The surface in question is a run of neighboring beta strands, together with the loops at their edges, on an N-acetyltransferase from Muribaculaceae. It presents a mixture of aromatic, aliphatic and charged side chains, and the binder that is to cover it is a nanobody.

The target sequence, which may be one domain of the protein, is: MIIQEQKWANHTRILIVDEYASVQLEIFDKPQFGSLNITAFIYNLWTDPDHRRKGYAKRMLAAAEREAASHGQSSVFLDWNLKDTPQAIREWYMRNGYAEVGFNSTGDYSRLKKELNTTKR

The nanobody starts as: QVQLVETGGGSVQAGDSLTLSCAASERLSSINDIGWYRQVPGKEREPVAALENVLGMPNYADSVEGRFTISRDNAKNTMYLRMSSLKPEDTAVYYCAALKISAYVGPKYYWGQGTQVTVSS

The predicted pose of the binder on its target:
Amino acid sequence: MIIQEQKWANHTRILIVDEYASVQLEIFDKPQFGSLNITAFIYNLWTDPDHRRKGYAKRMLAAAEREAASHGQSSVFLDWNLKDTPQAIREWYMRNGYAEVGFNSTGDYSRLKKELNTTKR
Amino acid sequence: QVQLVETGGGSVQAGDSLTLSCAASERLSSINDIGWYRQVPGKEREPVAALENVLGMPNYADSVEGRFTISRDNAKNTMYLRMSSLKPEDTAVYYCAALKISAYVGPKYYWGQGTQVTVSS
């Protein structure tokens, strides 16, 4: 598992890569997206289609959550495309502790939130 | 396969402005992230500016914040980097890069051939 950080003026981008999976995490210096006060956003979660249903996606999601917690975040957010994502994927996020909290500005994506267990050690 | 072609590089004096263009072979909306990186000989490529498809926000490296502006023209499938108040330390080869996630290949960065920017003091 490789973790690469890129520092930008207003946020840090963290790319997490394994042999058959990857995920990106954005940590914003200031709250984003209005009343939701988003400071940690997970996107581009991917698994190799020939290695699906082997726990790679769950490990990447957990790794992004741990990185967010290590950067002092108490919650993480993500969007998933309402038109292109099967219902089973939505249910999978729910089983992993995510709850719907709204939509993106165009209404094409559902916005999910998970509260993190921030342990200092 | 995403093909990217950079144009607009050249030699200028410190304090001048220059605009780079990046023409993509696909609609920009079908690309997950697109942005600008630069490389000085003997150093790794470093991020300069990016546009994220889901977040919709421009991102900048600390060293260019307030001087550079990234933008896009969806009708022309073209991304721009407007560079103002150029400094000799901005001298580099500038690359347009696109992240595309596909079921066959997964996450892959596609790179242009680069365009040289030289800033004389």
């Amino acid at each position: 598992m490789i973790i690469q950080e890129q520092k930008w003026a207003n946020h840090t981008r963290i790319l997490i890569v394994d042999e058959y999976a990857s995920v990106q995490l954005e940590i914003f210096d200031k709250p984003q997206f209005g009343s939701l006060n988003i400071t940690a956003f997970i996107y581009n979660l991917w698994t190799d289609p020939d290695h699906r249903r082997k726990g790679y996606a769950k490990r990447m999601l957990a790794a992004a959550e741990r990185e967010a917690a290590s950067h002092g975040q108490s919650s993480v957010f993500l969007d998933w495309n309402l038109k292109d994502t099967p219902q089973a994927i939505r249910e999978w996020y729910m089983r992993n502790g995510y709850a719907e909290v709204g939509f993106n500005s165009t209404g094409d994506y559902s916005r999910l939130k998970k509260e993190l267990n921030t342990t200092k050690r | 396969q995403v093909q990217l072609v950079e144009t607009g590089g050249g030699s200028v004096q410190a304090g001048d402005s220059l605009t780079l263009s990046c023409a993509a072979s696909e609609r920009l909306s079908s690309i997950n992230d697109i942005g600008w990186y630069r490389q000085v000989p003997g150093k790794e490529r470093e991020p300069v500016a990016a546009l994220e498809n889901v977040l919709g926000m421009p991102n900048y490296a600390d060293s260019v914040e307030g001087r550079f502006t990234i933008s896009r023209d969806n009708a022309k499938n073209t991304m721009y980097l407007r560079m103002s108040s150029l400094k000799p330390e901005d001298t580099a080869v500038y690359y347009c890069a696109a992240l595309k996630i596909s079921a066959y290949v997964g996450p892959k960065y596609y790179w242009g051939q680069g365009t040289q920017v030289t800033v004389s003091s």

All structures here are computed, and every verdict on binding is a prediction from scoring a modeled interface, not a measurement. Residues are numbered sequentially along each chain, without an antibody numbering scheme. Edits are always to the binder, and each design is built on, and compared with, the best design so far.

What does A50L+P107L do to a starting design that has no reliable placement on the target, and so no contacts to assign to A50 in CDR2 or P107 in CDR3? The pair is predicted to weaken binding. The nanobody still has no settled position, so contacts cannot explain the decline, and both edits are dropped.

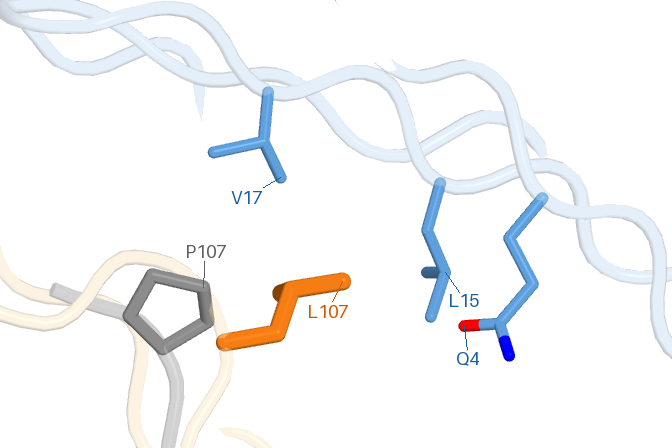
P107L near target Q4, L15 and V17, with the old binder overlaid on the new pose, the old side chain in gray, the new in orange and target residues in blue. Dashes in these pictures mark polar contacts in a single prediction; some don't hold up in repeat predictions, and the text doesn't count them.

How about L99M+A103G, at two CDR3 positions that likewise have no known partners? This design is inferior to the start by the score. Its placement also remains uncertain, which leaves no structural reason to offer, and the starting sequence stays.

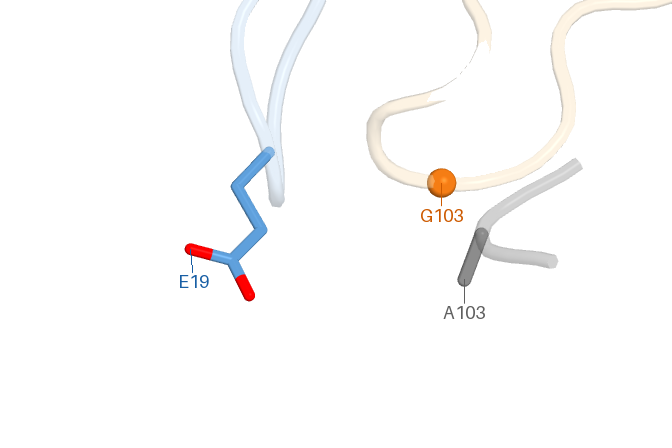
A103G near target E19, with the old binder overlaid on the new pose.

What if the same two residues are changed by L99F+A103V? The result is expected to be a far stronger binder, and it becomes the best design so far. The nanobody now has a defined position: its F99 rests against L15 and Q24 on the target's strands, while its V103 touches target P49 and makes a backbone hydrogen bond to target W46. A broad phenyl ring plausibly covers the strand surface better than leucine or methionine, though this design alone cannot divide the credit between the edits.

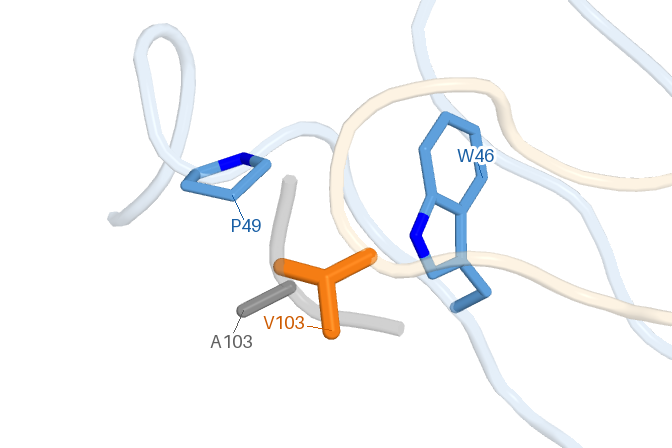
A103V with target W46 and P49.

Binder Y104 now lies against target P49, and binder P107 sits among target V17, S22 and W46, so what comes of Y104G+P107A? Binding is predicted to diminish sharply, and the model no longer places the nanobody with confidence. Both edits remove packing surface and give the backbone more freedom, so either could unsettle CDR3. Neither is kept.

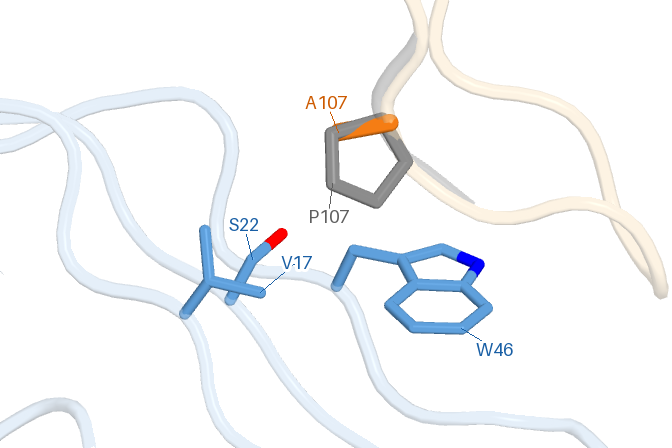
P107A overlaid on the earlier pose, with target V17, S22 and W46.

What happens with S102G+G106Y, where binder S102 has a backbone hydrogen bond to target W46 and binder G106 just grazes the same tryptophan? A much weaker binder is expected, with no dependable pose, and the edits are discarded. A backbone bond does not require the serine side chain, but glycine may loosen the loop that presents it. Alternatively, position 106 may have no room for tyrosine.

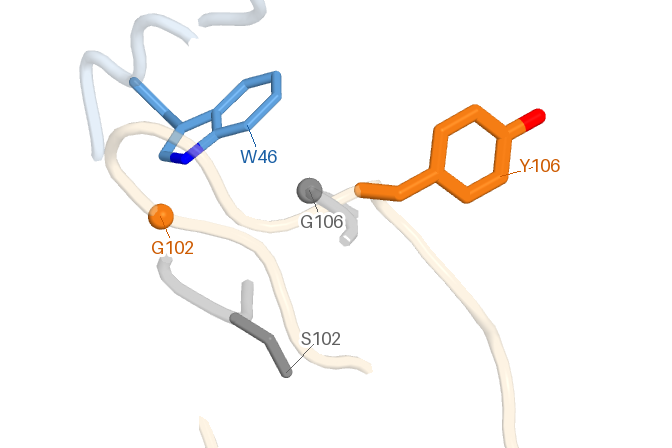
S102G+G106Y overlaid on the earlier pose, beside target W46.

How does F99S+G106N fare, replacing the ring on target L15 and Q24 along with the glycine beside target W46? It is far inferior by the score, loses the defined pose and is set aside. Small, polar serine is unlikely to supply the nonpolar contact of phenylalanine. Glycine may also allow a turn that other residues make less easily, but its role is not isolated here.

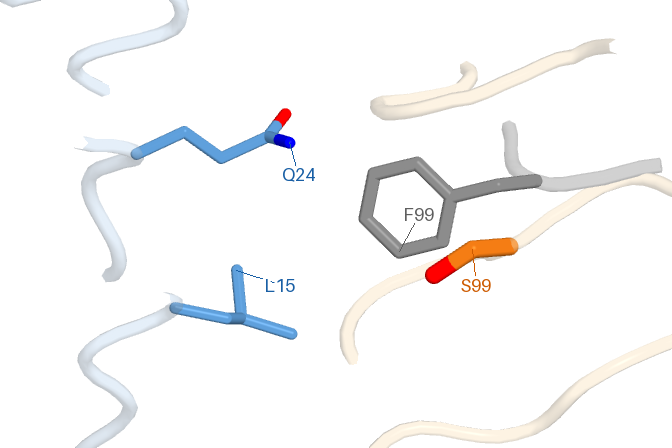
F99S with target L15 and Q24.

Binder N32, in CDR1, brushes target N44, while binder V103 meets target W46 and P49; what is the effect of N32A+V103L? The pair is predicted to weaken binding greatly, and it is not carried forward. No trustworthy pose remains to show why. Leucine branches differently from valine and might fit poorly, or N32 might help shape the binder's loops despite its faint contact.

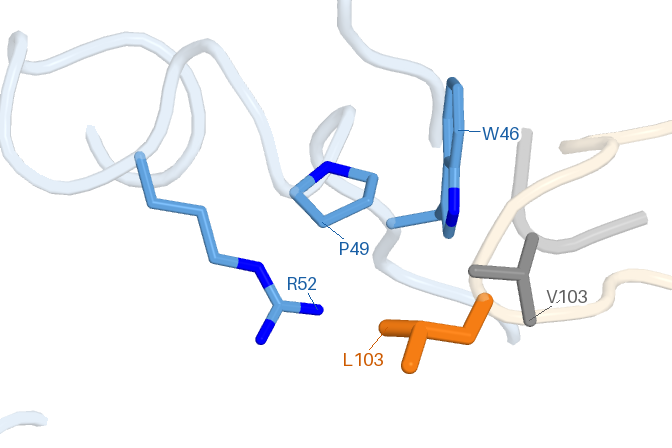
V103L with target W46, P49 and R52.

What about V105R+Y109W, given that binder V105 only skims target W46 and binder Y109 forms a hydrogen bond with target Q6? These edits are predicted to boost binding, and both join the best design so far. W109 lies against Q6 in place of the hydrogen bond, R105 finds no consistent partner, and binder L55 loses its contact with target F28. The larger indole may offer useful packing, and arginine suits an exposed site, but neither edit is tested alone.

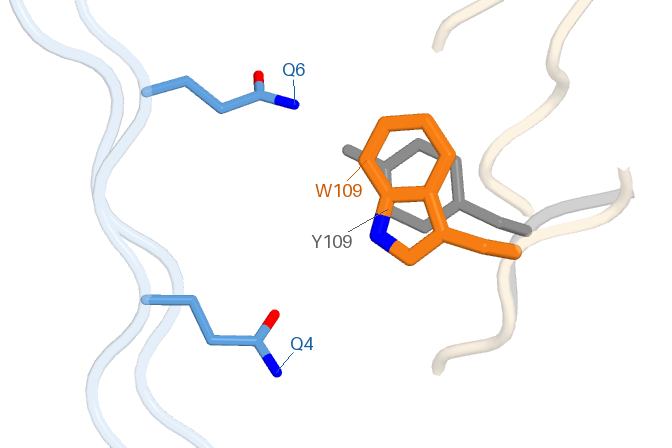
Y109W with target Q4 and Q6.

Over in CDR2, where A50 touches target W8 and L55 nestles against target E26, F41 and Y43, what does A50M+L55A bring? The design is expected to be a far weaker binder, and its placement becomes uncertain. Trimming L55 probably gives up contact with an aromatic patch, while methionine may crowd W8. Both original residues stay.

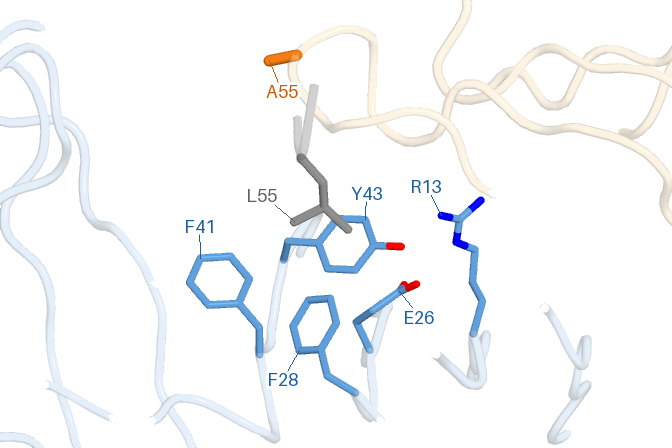
L55A overlaid on the earlier pose, with target R13, E26, F28, F41 and Y43.

Binder D33 forms a salt bridge with target R13, and binder V54 leans on target Y43, so how does D33E+V54T compare? It is superior by the score and becomes the best design so far. E33 retains the salt bridge, and T54 keeps the Y43 contact while adding a hydrogen bond to target N44. Binder M57 also comes into contact with target F33. Threonine has nearly the shape of valine but carries a hydroxyl, which seems to suit a spot where aromatic and polar residues meet. The longer reach of glutamate may contribute too.

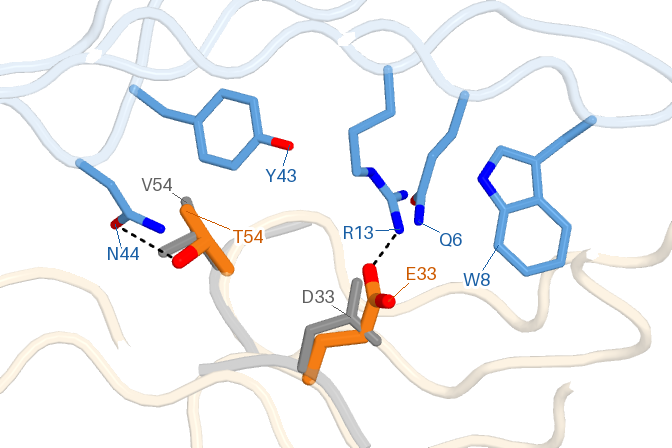
D33E+V54T with target Q6, W8, R13, Y43 and N44.

What follows from S29F+Y104R, when binder S29 has no lasting target contact and binder Y104 rests on target P49? Predicted binding is about the same, and the edits are not adopted. F29 stays out of the interface, while R104 keeps the P49 contact and adds a salt bridge to target D50. Arginine's long side chain can apparently stand in for the ring, and an exposed salt bridge may barely repay the cost of pulling its charges from water.

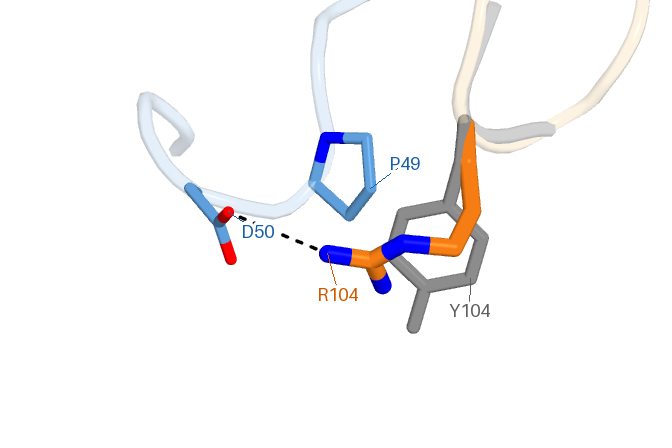
Y104R with target P49 and D50.

What does F99L do alone, putting the original leucine where the ring meets target L15 and Q24? It is predicted to diminish binding severely, and the nanobody loses its defined position, so F99 stays. This time the effect belongs to a single residue. Since leucine is also hydrophobic, the likely requirement is the size and flat shape of the ring.

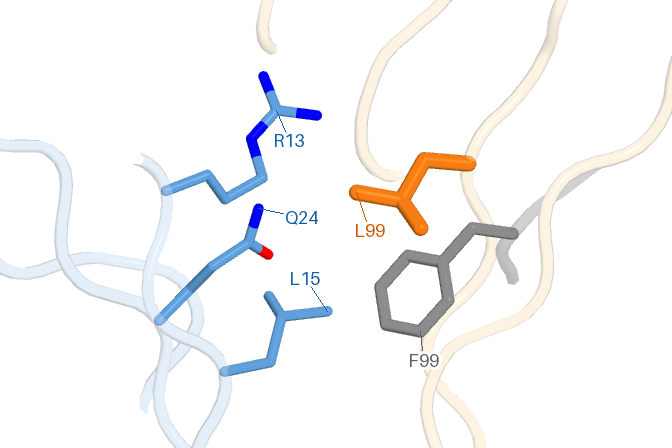
F99L with target R13, L15 and Q24.

And E52L+F99V, which changes a glutamate lying against target R13 as well as the ring on target L15 and Q24? By the score this design is far inferior, with no reliable pose, and it is dropped. Losing F99 could be explanation enough. Removing a negative charge near R13 may add to the cost, but that cannot be separated out.

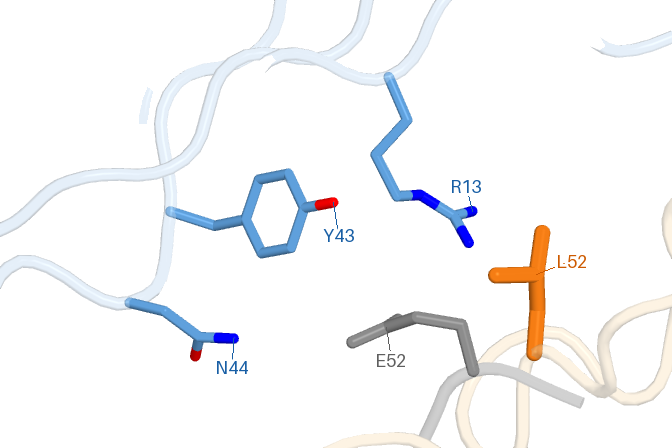
E52L overlaid on the earlier pose, with target R13, Y43 and N44.

In the best design so far, binder V103 holds its backbone bond to target W46 and binder R105 lightly touches that residue; how does V103F+R105L turn out? A weaker binder is expected, although the pose survives. F103 keeps the backbone bond and contacts target P49, and L105 only brushes W46, so the contacts do not explain the decline. Position 103 can evidently hold a large residue, but the pair may leave more greasy surface exposed. V103 and R105 remain.

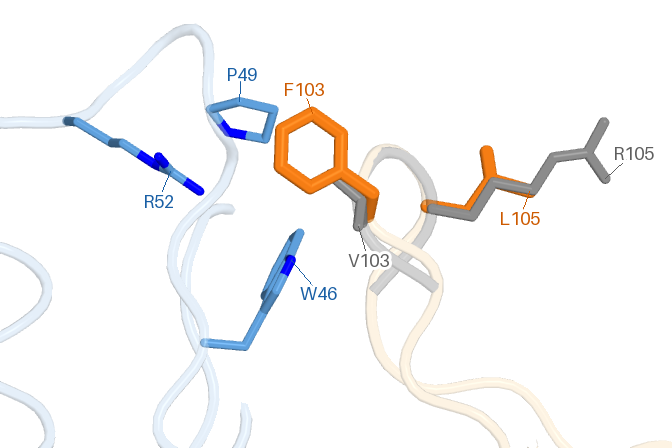
V103F+R105L with target W46, P49 and R52.

What comes of P58I, at a CDR2 proline with no consistent target contact? The edit is predicted to strengthen binding, and it is kept. I58 has no steady partner either, but the interface shifts elsewhere. Binder P47 gains contact with target Q6, binder T54 packs against target N44, and binder M57 trades target F33 for H11. Meanwhile, binder E52 and L55 lose their packing against target R13 and E26, respectively. Removing proline's backbone constraint may let CDR2 settle differently.

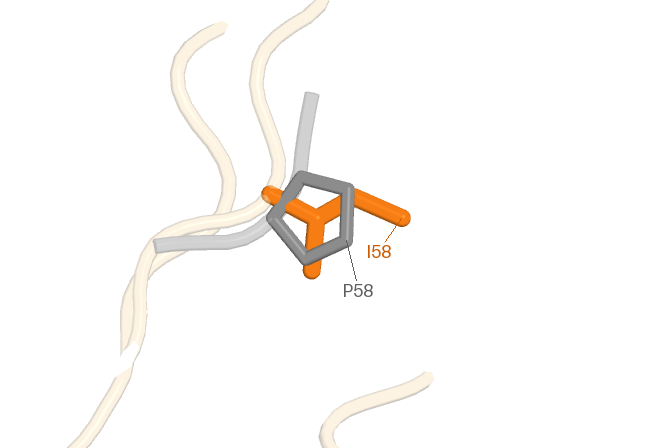
P58I, with no target residue close enough to be drawn.

That design is the best overall. It carries D33E+V54T+P58I+L99F+A103V+V105R+Y109W, has a confidently modeled interface, and is expected to be a far stronger binder than the start.

Its sequence is: QVQLVETGGGSVQAGDSLTLSCAASERLSSINEIGWYRQVPGKEREPVAALENTLGMINYADSVEGRFTISRDNAKNTMYLRMSSLKPEDTAVYYCAAFKISVYRGPKWYWGQGTQVTVSS

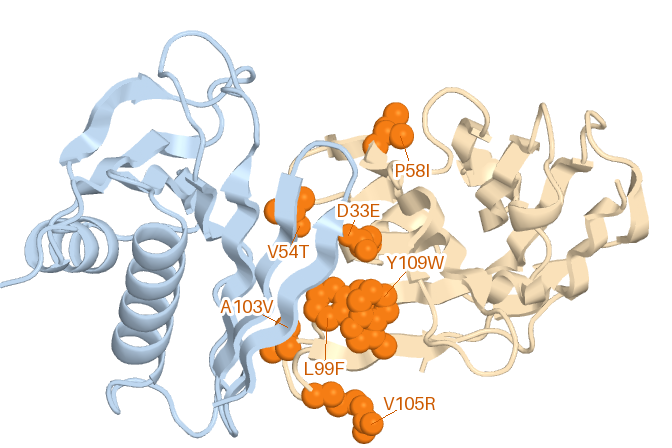
The final complex, with the target in pale blue, the binder in pale orange and side chains that differ from the start as orange spheres.

For this target, the predictions most clearly favor phenylalanine at binder position 99, over target L15 and Q24. Further along CDR3, they favor a loop fitted around target W46, with backbone bonds from S102 and V103, packing from I101 and P107, and a long or aromatic side chain at 104 against target P49. Elsewhere, the favored binder has an acid at 33 for target R13, threonine at 54 for target Y43 and N44, leucine at 55 on the aromatic patch, alanine at 50 beside target W8, and isoleucine in place of proline at 58. Binder N59 and framework residues Y37, P47, Y60, D62 and E65 extend the interface along the target's Q6 to H11 stretch.

The predictions argue against shrinking F99. On the less certain evidence of paired edits, they also discourage trimming L55, enlarging A50, replacing G106 or P107, and adding glycines to CDR3.